The target is a HEPN domain-containing protein from Candidatus Verstraetearchaeota.

Target sequence: MIDHGEKIEFSIRRALSLLERLSELKEDQWDISAYKNALLARMEIQYIMAVIRLKTNNSLRTTARSKINAHAAVQLLKSLLAAPISEKTLDSLSQVDLFLGRFILSMRRRLDRNQKYRI

Starting minibinder sequence: DLEELFESFKKLAKIASDKDARKFLSYIQERYTEFKSSDFFSPSEKEEIKRRFEEFSELIKKKQ

Predicted structure:
Amino acid sequence: MIDHGEKIEFSIRRALSLLERLSELKEDQWDISAYKNALLARMEIQYIMAVIRLKTNNSLRTTARSKINAHAAVQLLKSLLAAPISEKTLDSLSQVDLFLGRFILSMRRRLDRNQKYRI
Amino acid sequence: DLEELFESFKKLAKIASDKDARKFLSYIQERYTEFKSSDFFSPSEKEEIKRRFEEFSELIKKKQ
């Protein structure tokens, strides 16, 4: 059977690619495409978390309360590629998930504001 | 890309316990709500996402 660690590494690399592209955008560059990519990135992160939960028989925890920025989220994903999968992996991914949730909300609010004033 | 993620979640849900599969449905439901409530997606895109969400939801219901 394929090692779940190898599948997770591939998925982390895909999420990292998406997040790096998003982190390079300034707020005036947030468009519908960026918003869609942020949604995809969050689904990818949540998929990775689901895989790890099954592999470690771990429940999702609410211990990750640090508010991180895009640069920190990218660094967390990079550090996960260098480390064995553990319960710390799930905590780090949970922080990235929380960041993406706030990021998506901010992007949506900006896009809604722009659309409202396009008259 | 989105199609690939739905298929990946479906494969994972098939091997998961009913409890874990319901948690995966919760993740997908949140994303679907964001897609559905947005004016940024075309009617065609929303219909495709709806179809895929309903397919995933039915898969989870059948595990009970």
């Amino acid at each position: 059977m394929i090692d779940h660690g190898e599948k997770i590494e591939f998925s982390i690399r895909r999420a990292l690619s998406l997040l790096e592209r998003l982190s390079e955008l300034k707020e005036d560059q947030w468009d519908i495409s960026a918003y869609k990519n942020a949604l995809l990135a969050r689904m990818e992160i949540q998929y990775i978390m689901a895989v790890i939960r099954l592999k470690t028989n771990n429940s999702l925890r609410t211990t990750a309360r640090s508010k991180i920025n895009a640069h920190a989220a990218v660094q967390l994903l990079k550090s996960l590629l260098a480390a064995p999968i553990s319960e710390k992996t799930l905590d780090s991914l949970s922080q990235v998930d929380l960041f993406l949730g706030r990021f998506i909300l901010s992007m949506r609010r900006r896009l809604d504001r722009n659309q409202k004033y396009r008259i | 890309d989105l199609e690939e993620l739905f298929e990946s979640f479906k494969k994972l849900a098939k091997i998961a316990s009913d409890k874990d599969a319901r948690k995966f449905l919760s993740y997908i439901q949140e994303r679907y709500t964001e897609f559905k409530s947005s004016d940024f997606f075309s009617p065609s895109e929303k219909e495709e996402i709806k179809r895929r969400f309903e397919e995933f939801s039915e898969l989870i219901k059948k595990k009970q």

All structures and binding effects described here are computed predictions, not experimental measurements.

## Position 39

The first variant changes D to K at binder position 39, and predicted binding is reduced. This loop residue originally only grazes target Q115. With the charge reversed, the model cannot place the binder reliably, a result that so faint a contact does not explain. The starting design remains the baseline.

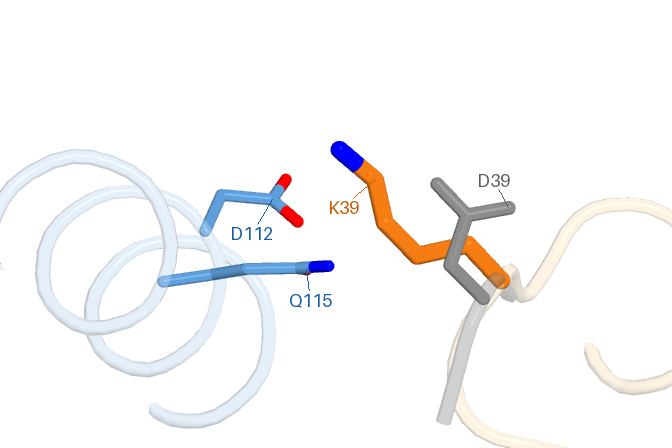
D to K at position 39 beside target D112 and Q115, with the old side chain gray, the new one orange and target residues blue. The close-ups each come from a single predicted structure, whose polar contacts are dashed; the text follows the consensus of the predictions, so the two can differ.

## Positions 24 and 41

Mutating F to R at position 24 and F to G at position 41 puts the variant behind in the prediction. Binder F24, in helix 2, rests against target A50 and L54, while F41, in a loop, covers target Y35, K36 and L39. Losing both rings plausibly weakens two separate nonpolar patches, and no dependable pose emerges. The baseline stands.

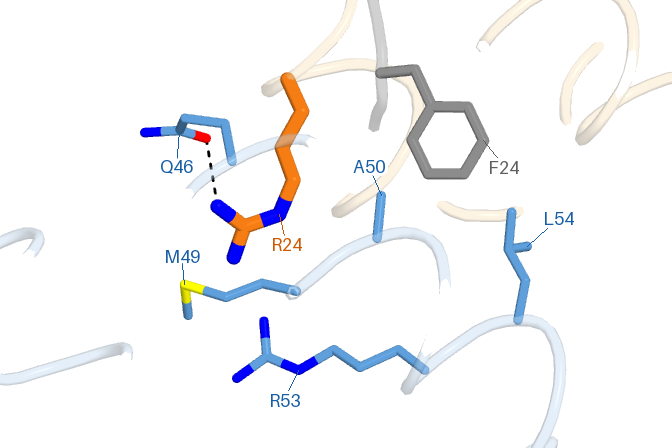
F to R at position 24, with target Q46, M49, A50, R53 and L54.

## Position 40

With F to Y at position 40, predicted binding is improved. The original loop residue lies against target I32, Y35, L111 and D112. Binder Y40 keeps much of that packing, reaches target R108, and hydrogen-bonds to the backbone of L111 and D112 and to the side chains of D112 and Q115. The added hydroxyl appears to suit a site with both nonpolar surface and polar partners. This variant becomes the baseline.

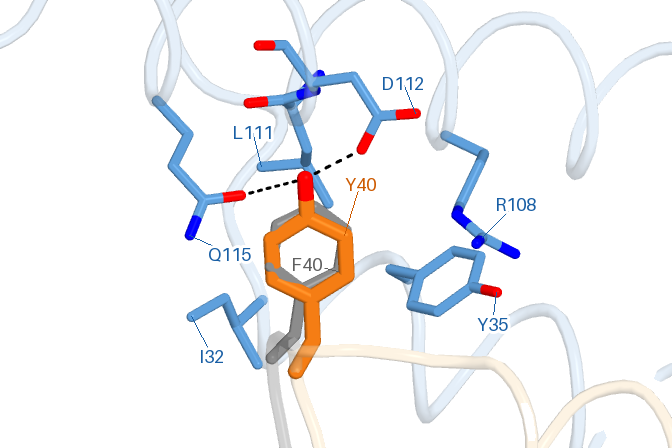
F to Y at position 40, with target I32, Y35, R108, L111, D112 and Q115.

## Positions 2 and 16

Computed binding goes down sharply with L to G at position 2 and A to E at position 16. Binder L2, in helix 1, contacts target M43, and the loop residue A16 contacts target L54. Glycine removes a side chain and tends to loosen helices, while glutamate brings charge to a hydrophobic contact. Either could explain why the pose becomes uncertain, and neither is kept.

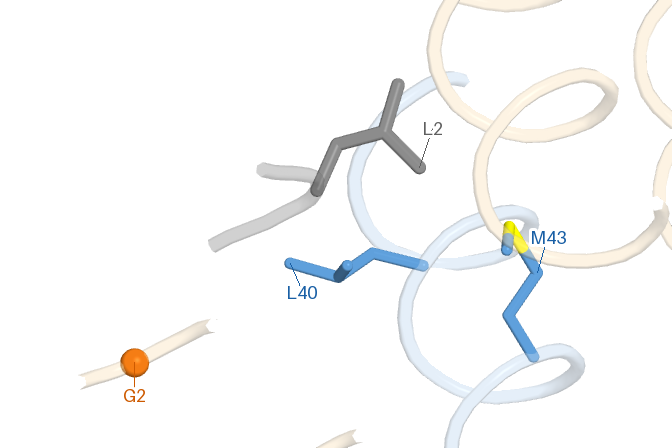
L to G at position 2, with target L40 and M43 and the variant laid onto the earlier design's pose.

## Position 34

Changing E to M at position 34 ranks far lower. Binder E34, in helix 2, lies against target L39, but the variant has no reliable placement. Methionine would ordinarily suit a leucine neighbor, so that contact does not explain the drop. The acidic group may matter on a target face that also carries R42 and R108. E34 stays.

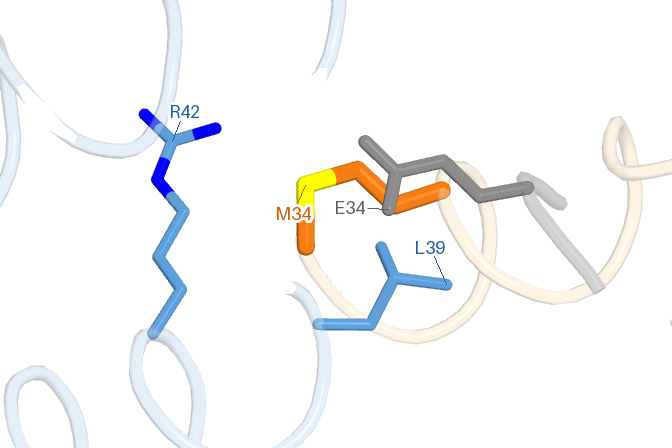
E to M at position 34, with target L39 and R42.

## Positions 1 and 31

The variant with D to P at position 1 and R to F at position 31 comes out behind in the prediction. Binder D1 only brushes target R14 and L40, and P1 makes no stable contact. In helix 2, R31 sits near the like charge of target R42, but contacts M43 and hydrogen-bonds to Q46. F31 instead meets target L39, and the binder adopts a different pose. The two effects cannot be separated, and the baseline is retained.

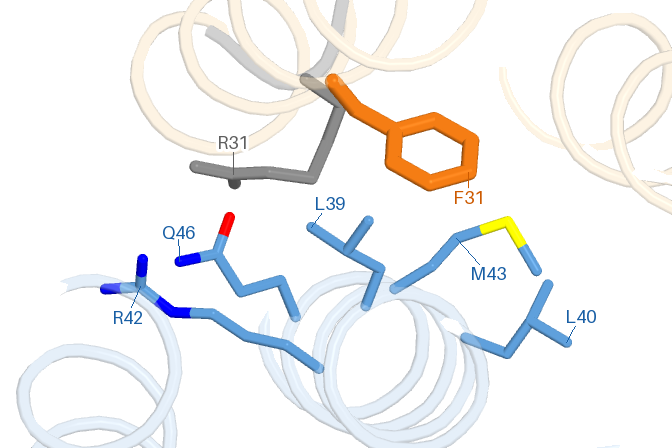
R to F at position 31, with target L39, L40, R42, M43 and Q46.

## Positions 8 and 23

Computed binding goes up with S to K at position 8 and K to E at position 23. In helix 1, binder S8 hydrogen-bonds to target K7 and contacts Y47. K8 keeps the Y47 contact, hydrogen-bonds to target S11 and forms a salt bridge with E44, although it approaches the positive R14. In helix 2, E23 replaces a like-charge encounter with target R53 by a salt bridge.

Binder F9 also gains contact with target Q46, while L5 loses target Y47. Better charge pairing is a plausible cause, though neither mutation is tested alone. Both enter the baseline.

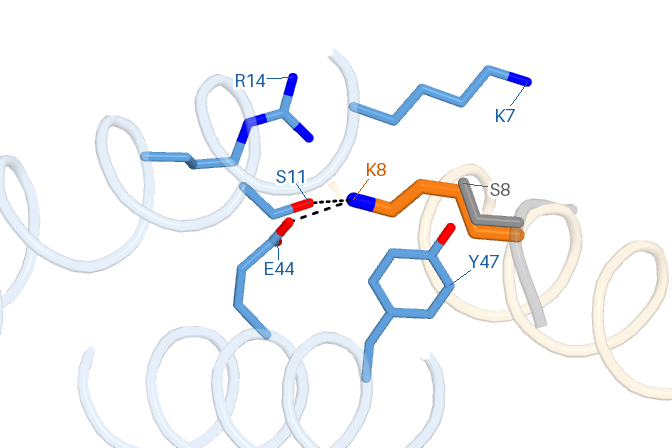
S to K at position 8, with target K7, S11, R14, E44 and Y47.

## Positions 9 and 34

Combining F to V at position 9 with E to Q at position 34 greatly reduces predicted binding. Binder F9, in helix 1, lies against target Q46 and Y47, whereas the smaller V9 holds no lasting contact. Q34 lacks the charge of E34 and only skims target Y35 and L39 in an altered pose. Lost bulk, lost charge or both may be responsible, and the pair is discarded.

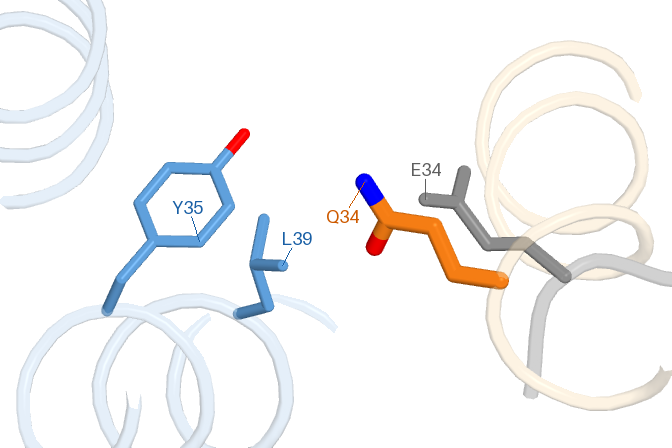
E to Q at position 34, with target Y35 and L39 and the old binder laid onto the new pose.

## Position 27

Predicted binding is essentially unchanged by Y to F at position 27. Both rings extend from helix 2 to target Q46, suggesting that the hydroxyl contributes little here. The baseline keeps Y27.

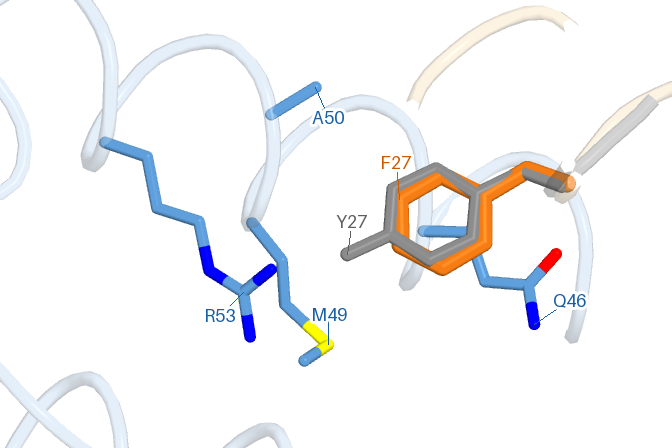
Y to F at position 27, with target Q46, M49, A50 and R53.

## Positions 34 and 35

A variant carrying E to D at position 34 and F to L at position 35 ranks lower. The shorter D34 keeps its charge and still meets target L39. Its helix 2 neighbor F35 covers target L39 and M43, but L35 scarcely reaches L39, and binder R31 loses its packing against target R42. Reduced reach at either position could account for the result. Neither mutation is adopted.

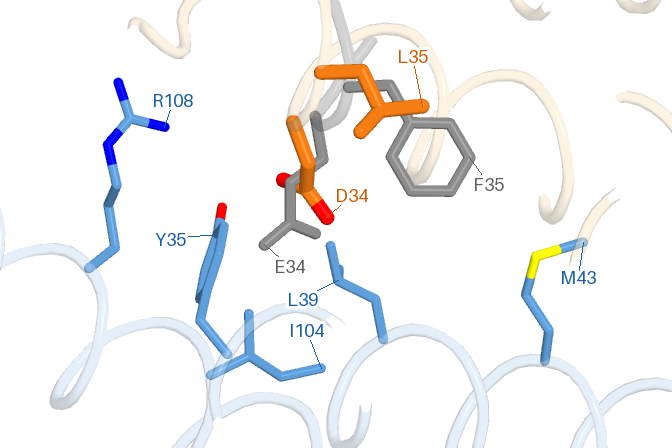
E to D at position 34 and F to L at position 35, with target Y35, L39, M43, I104 and R108.

## Position 30

Replacing E with A at position 30 leaves the variant about level in the prediction. Binder E30, in helix 2, has only a marginal contact with target Q46, which A30 gives up. Binder E34 gains a salt bridge with target R42, without a net benefit. Position 30 appears peripheral, and the baseline stands.

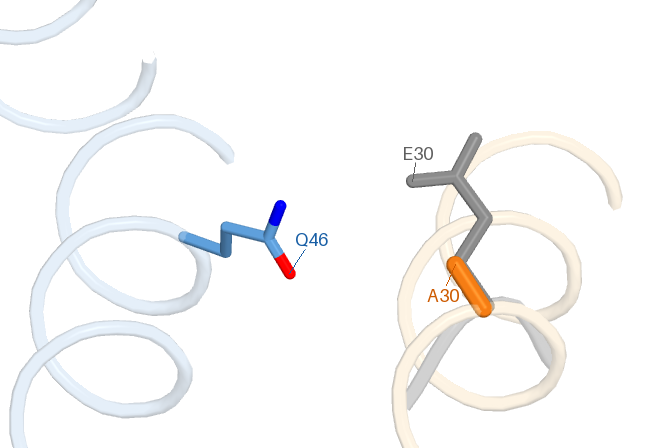
E to A at position 30, with target Q46.

## Positions 8 and 27

With K to I at position 8 and Y to V at position 27, the variant falls far behind in the prediction. Isoleucine cannot reproduce the bonds from binder K8 to target S11 and E44, and valine offers less surface for target Q46. These are possible causes only, since no trustworthy pose is found. Both mutations are dropped.

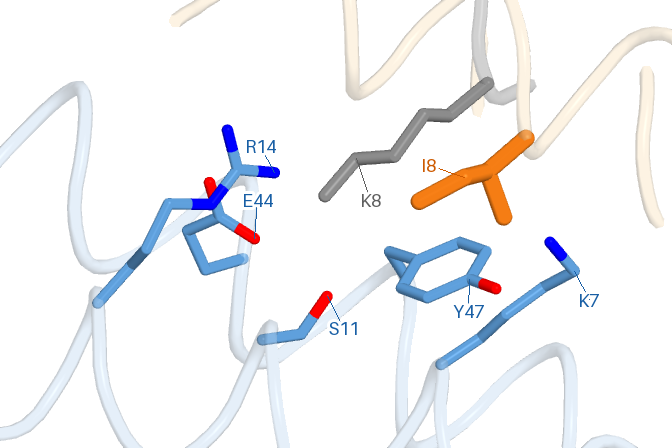
K to I at position 8, with target K7, S11, R14, E44 and Y47.

## Positions 2 and 31

Pairing L to F at position 2 with R to F at position 31 ranks higher. Binder F2 keeps the contacts of L2 with target L40 and M43 and adds L39. F31 gives up the hydrogen bond to target Q46, but removes the positive charge beside R42 and settles against L39 and M43. Binder E34 gains a hydrogen bond to target Y35 and packing against I104 and R108. Meanwhile, binder F35 leaves target L39 and M43, and S37 loses a backbone hydrogen bond to target R108.

The new rings seem to share one hydrophobic patch. Since F31 also appears in an earlier, lower-ranking variant, its value may depend on the surrounding sequence. The pair joins the baseline.

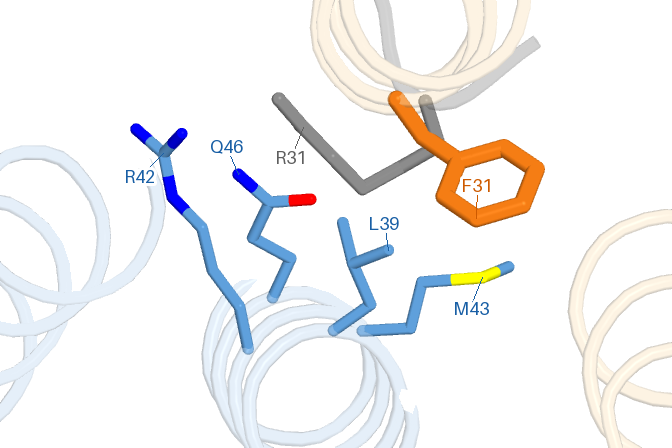
R to F at position 31, with target L39, R42, M43 and Q46.

## Positions 24 and 45

Computed binding holds roughly steady with F to N at position 24 and E to P at position 45. Binder N24 retains only a trace of the contact with target A50, and P45, in helix 3, loses the salt bridge to target K36. Target L54 loses contact with binder positions 12, 16, 20 and 24. These contacts may be dispensable, although the losses do not explain the even result. The baseline is unchanged.

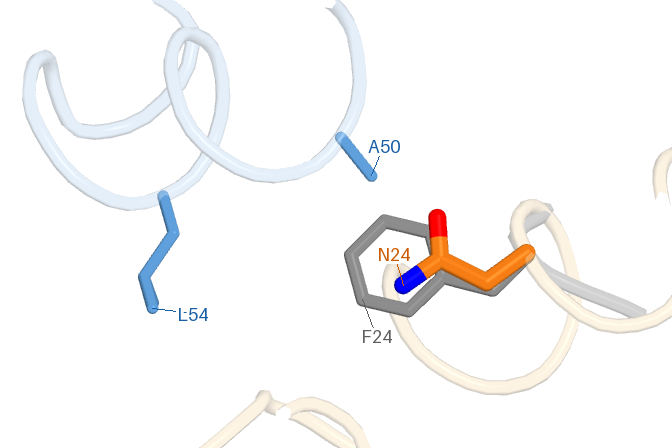
F to N at position 24, with target A50 and L54.

## Position 41

Predicted binding is reduced by F to A at position 41. Binder F41 lies against target K36 and L39, which A41 no longer steadily reaches. Binder S37 gains hydrogen bonds to target R108, but E34 loses its packing there and S38 loses a hydrogen bond to target Y35. Together with the earlier glycine variant, this suggests that the loop needs a large side chain here. F41 stays.

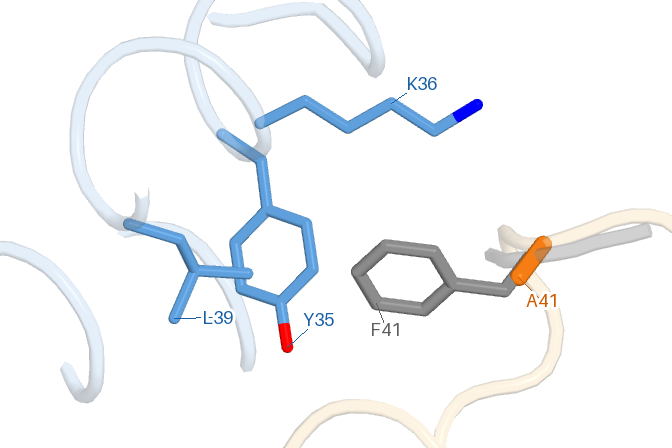
F to A at position 41, with target Y35, K36 and L39.

## Positions 27 and 35

The variant with Y to I at position 27 and F to I at position 35 comes out ahead in the prediction. Binder I27 keeps the contact with target Q46 but gives up M49, and position 35 has no stable target contact before or after. Elsewhere, binder F6 gains target M43, and F31 gains target R42 and Q46. Binder E34 loses packing against target I104 and R108, and S38 loses its hydrogen bond to target Y35. The smaller side chains may let neighboring rings settle more closely. Both are carried forward.

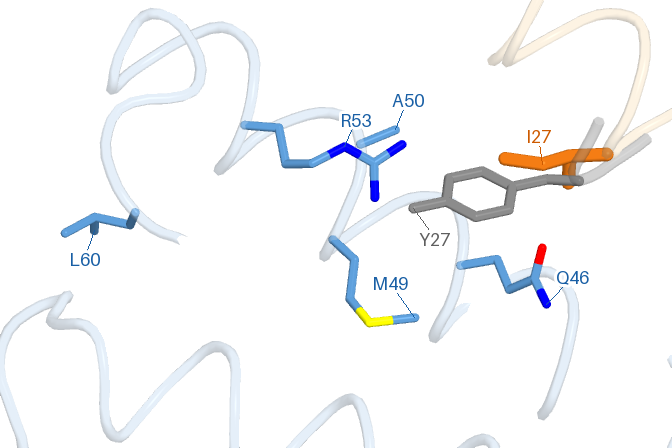
Y to I at position 27, with target Q46, M49, A50, R53 and L60.

## Position 23

Changing E to R at position 23 leaves predicted binding about the same. The salt bridge with target R53 gives way to two nearby positive charges, with no evident penalty. This suggests that the earlier gain from positions 8 and 23 owes more to K8, although the surrounding sequence now differs. The baseline keeps E23.

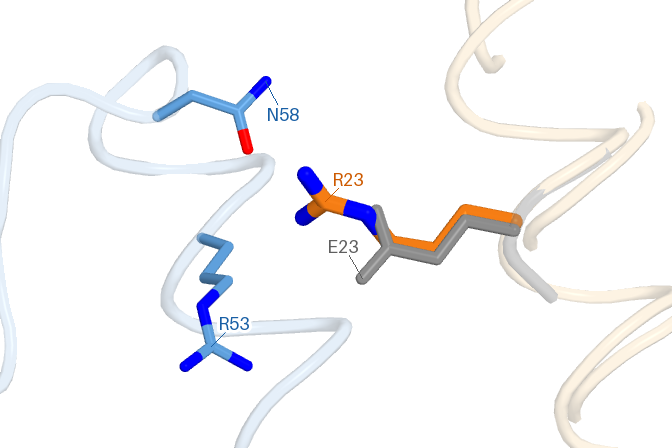
E to R at position 23, with target R53 and N58.

## What the predictions favor

The best design carries F2, K8, E23, I27, F31, I35 and Y40. It ranks far above the starting design, with a confidently modelled interface.

Final sequence: DFEELFEKFKKLAKIASDKDAREFLSIIQEFYTEIKSSDYFSPSEKEEIKRRFEEFSELIKKKQ

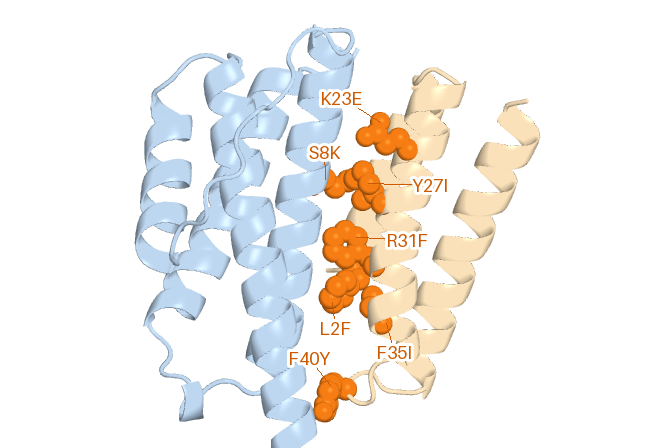
The final complex, with the target pale blue, the binder pale orange and side chains that differ from the start shown as orange spheres.

The predictions favor aromatic cover for target L39, L40 and M43, supplied jointly by binder F2, F6 and F31, with F9 continuing onto target Q46 and Y47. In the binder loop, position 40 prefers tyrosine, which combines packing with hydrogen bonds around target L111, D112 and Q115. Position 41 favors a large ring against target Y35, K36 and L39.

The best-supported charges are binder K8, paired with target E44, and E34, which finally pairs with target R108 and hydrogen-bonds to Y35. Every variant replacing E34 ranks lower. Binder positions 23 and 30 appear tolerant, as do 24 and 45 in one paired test, and isoleucine suits 27 and 35 together.

The predictions argue against shrinking binder F41, replacing E34 or putting lysine at binder position 39. Evidence from paired mutations also cautions against small side chains at binder positions 2 and 9, a charge at 16, and a nonpolar residue at 8.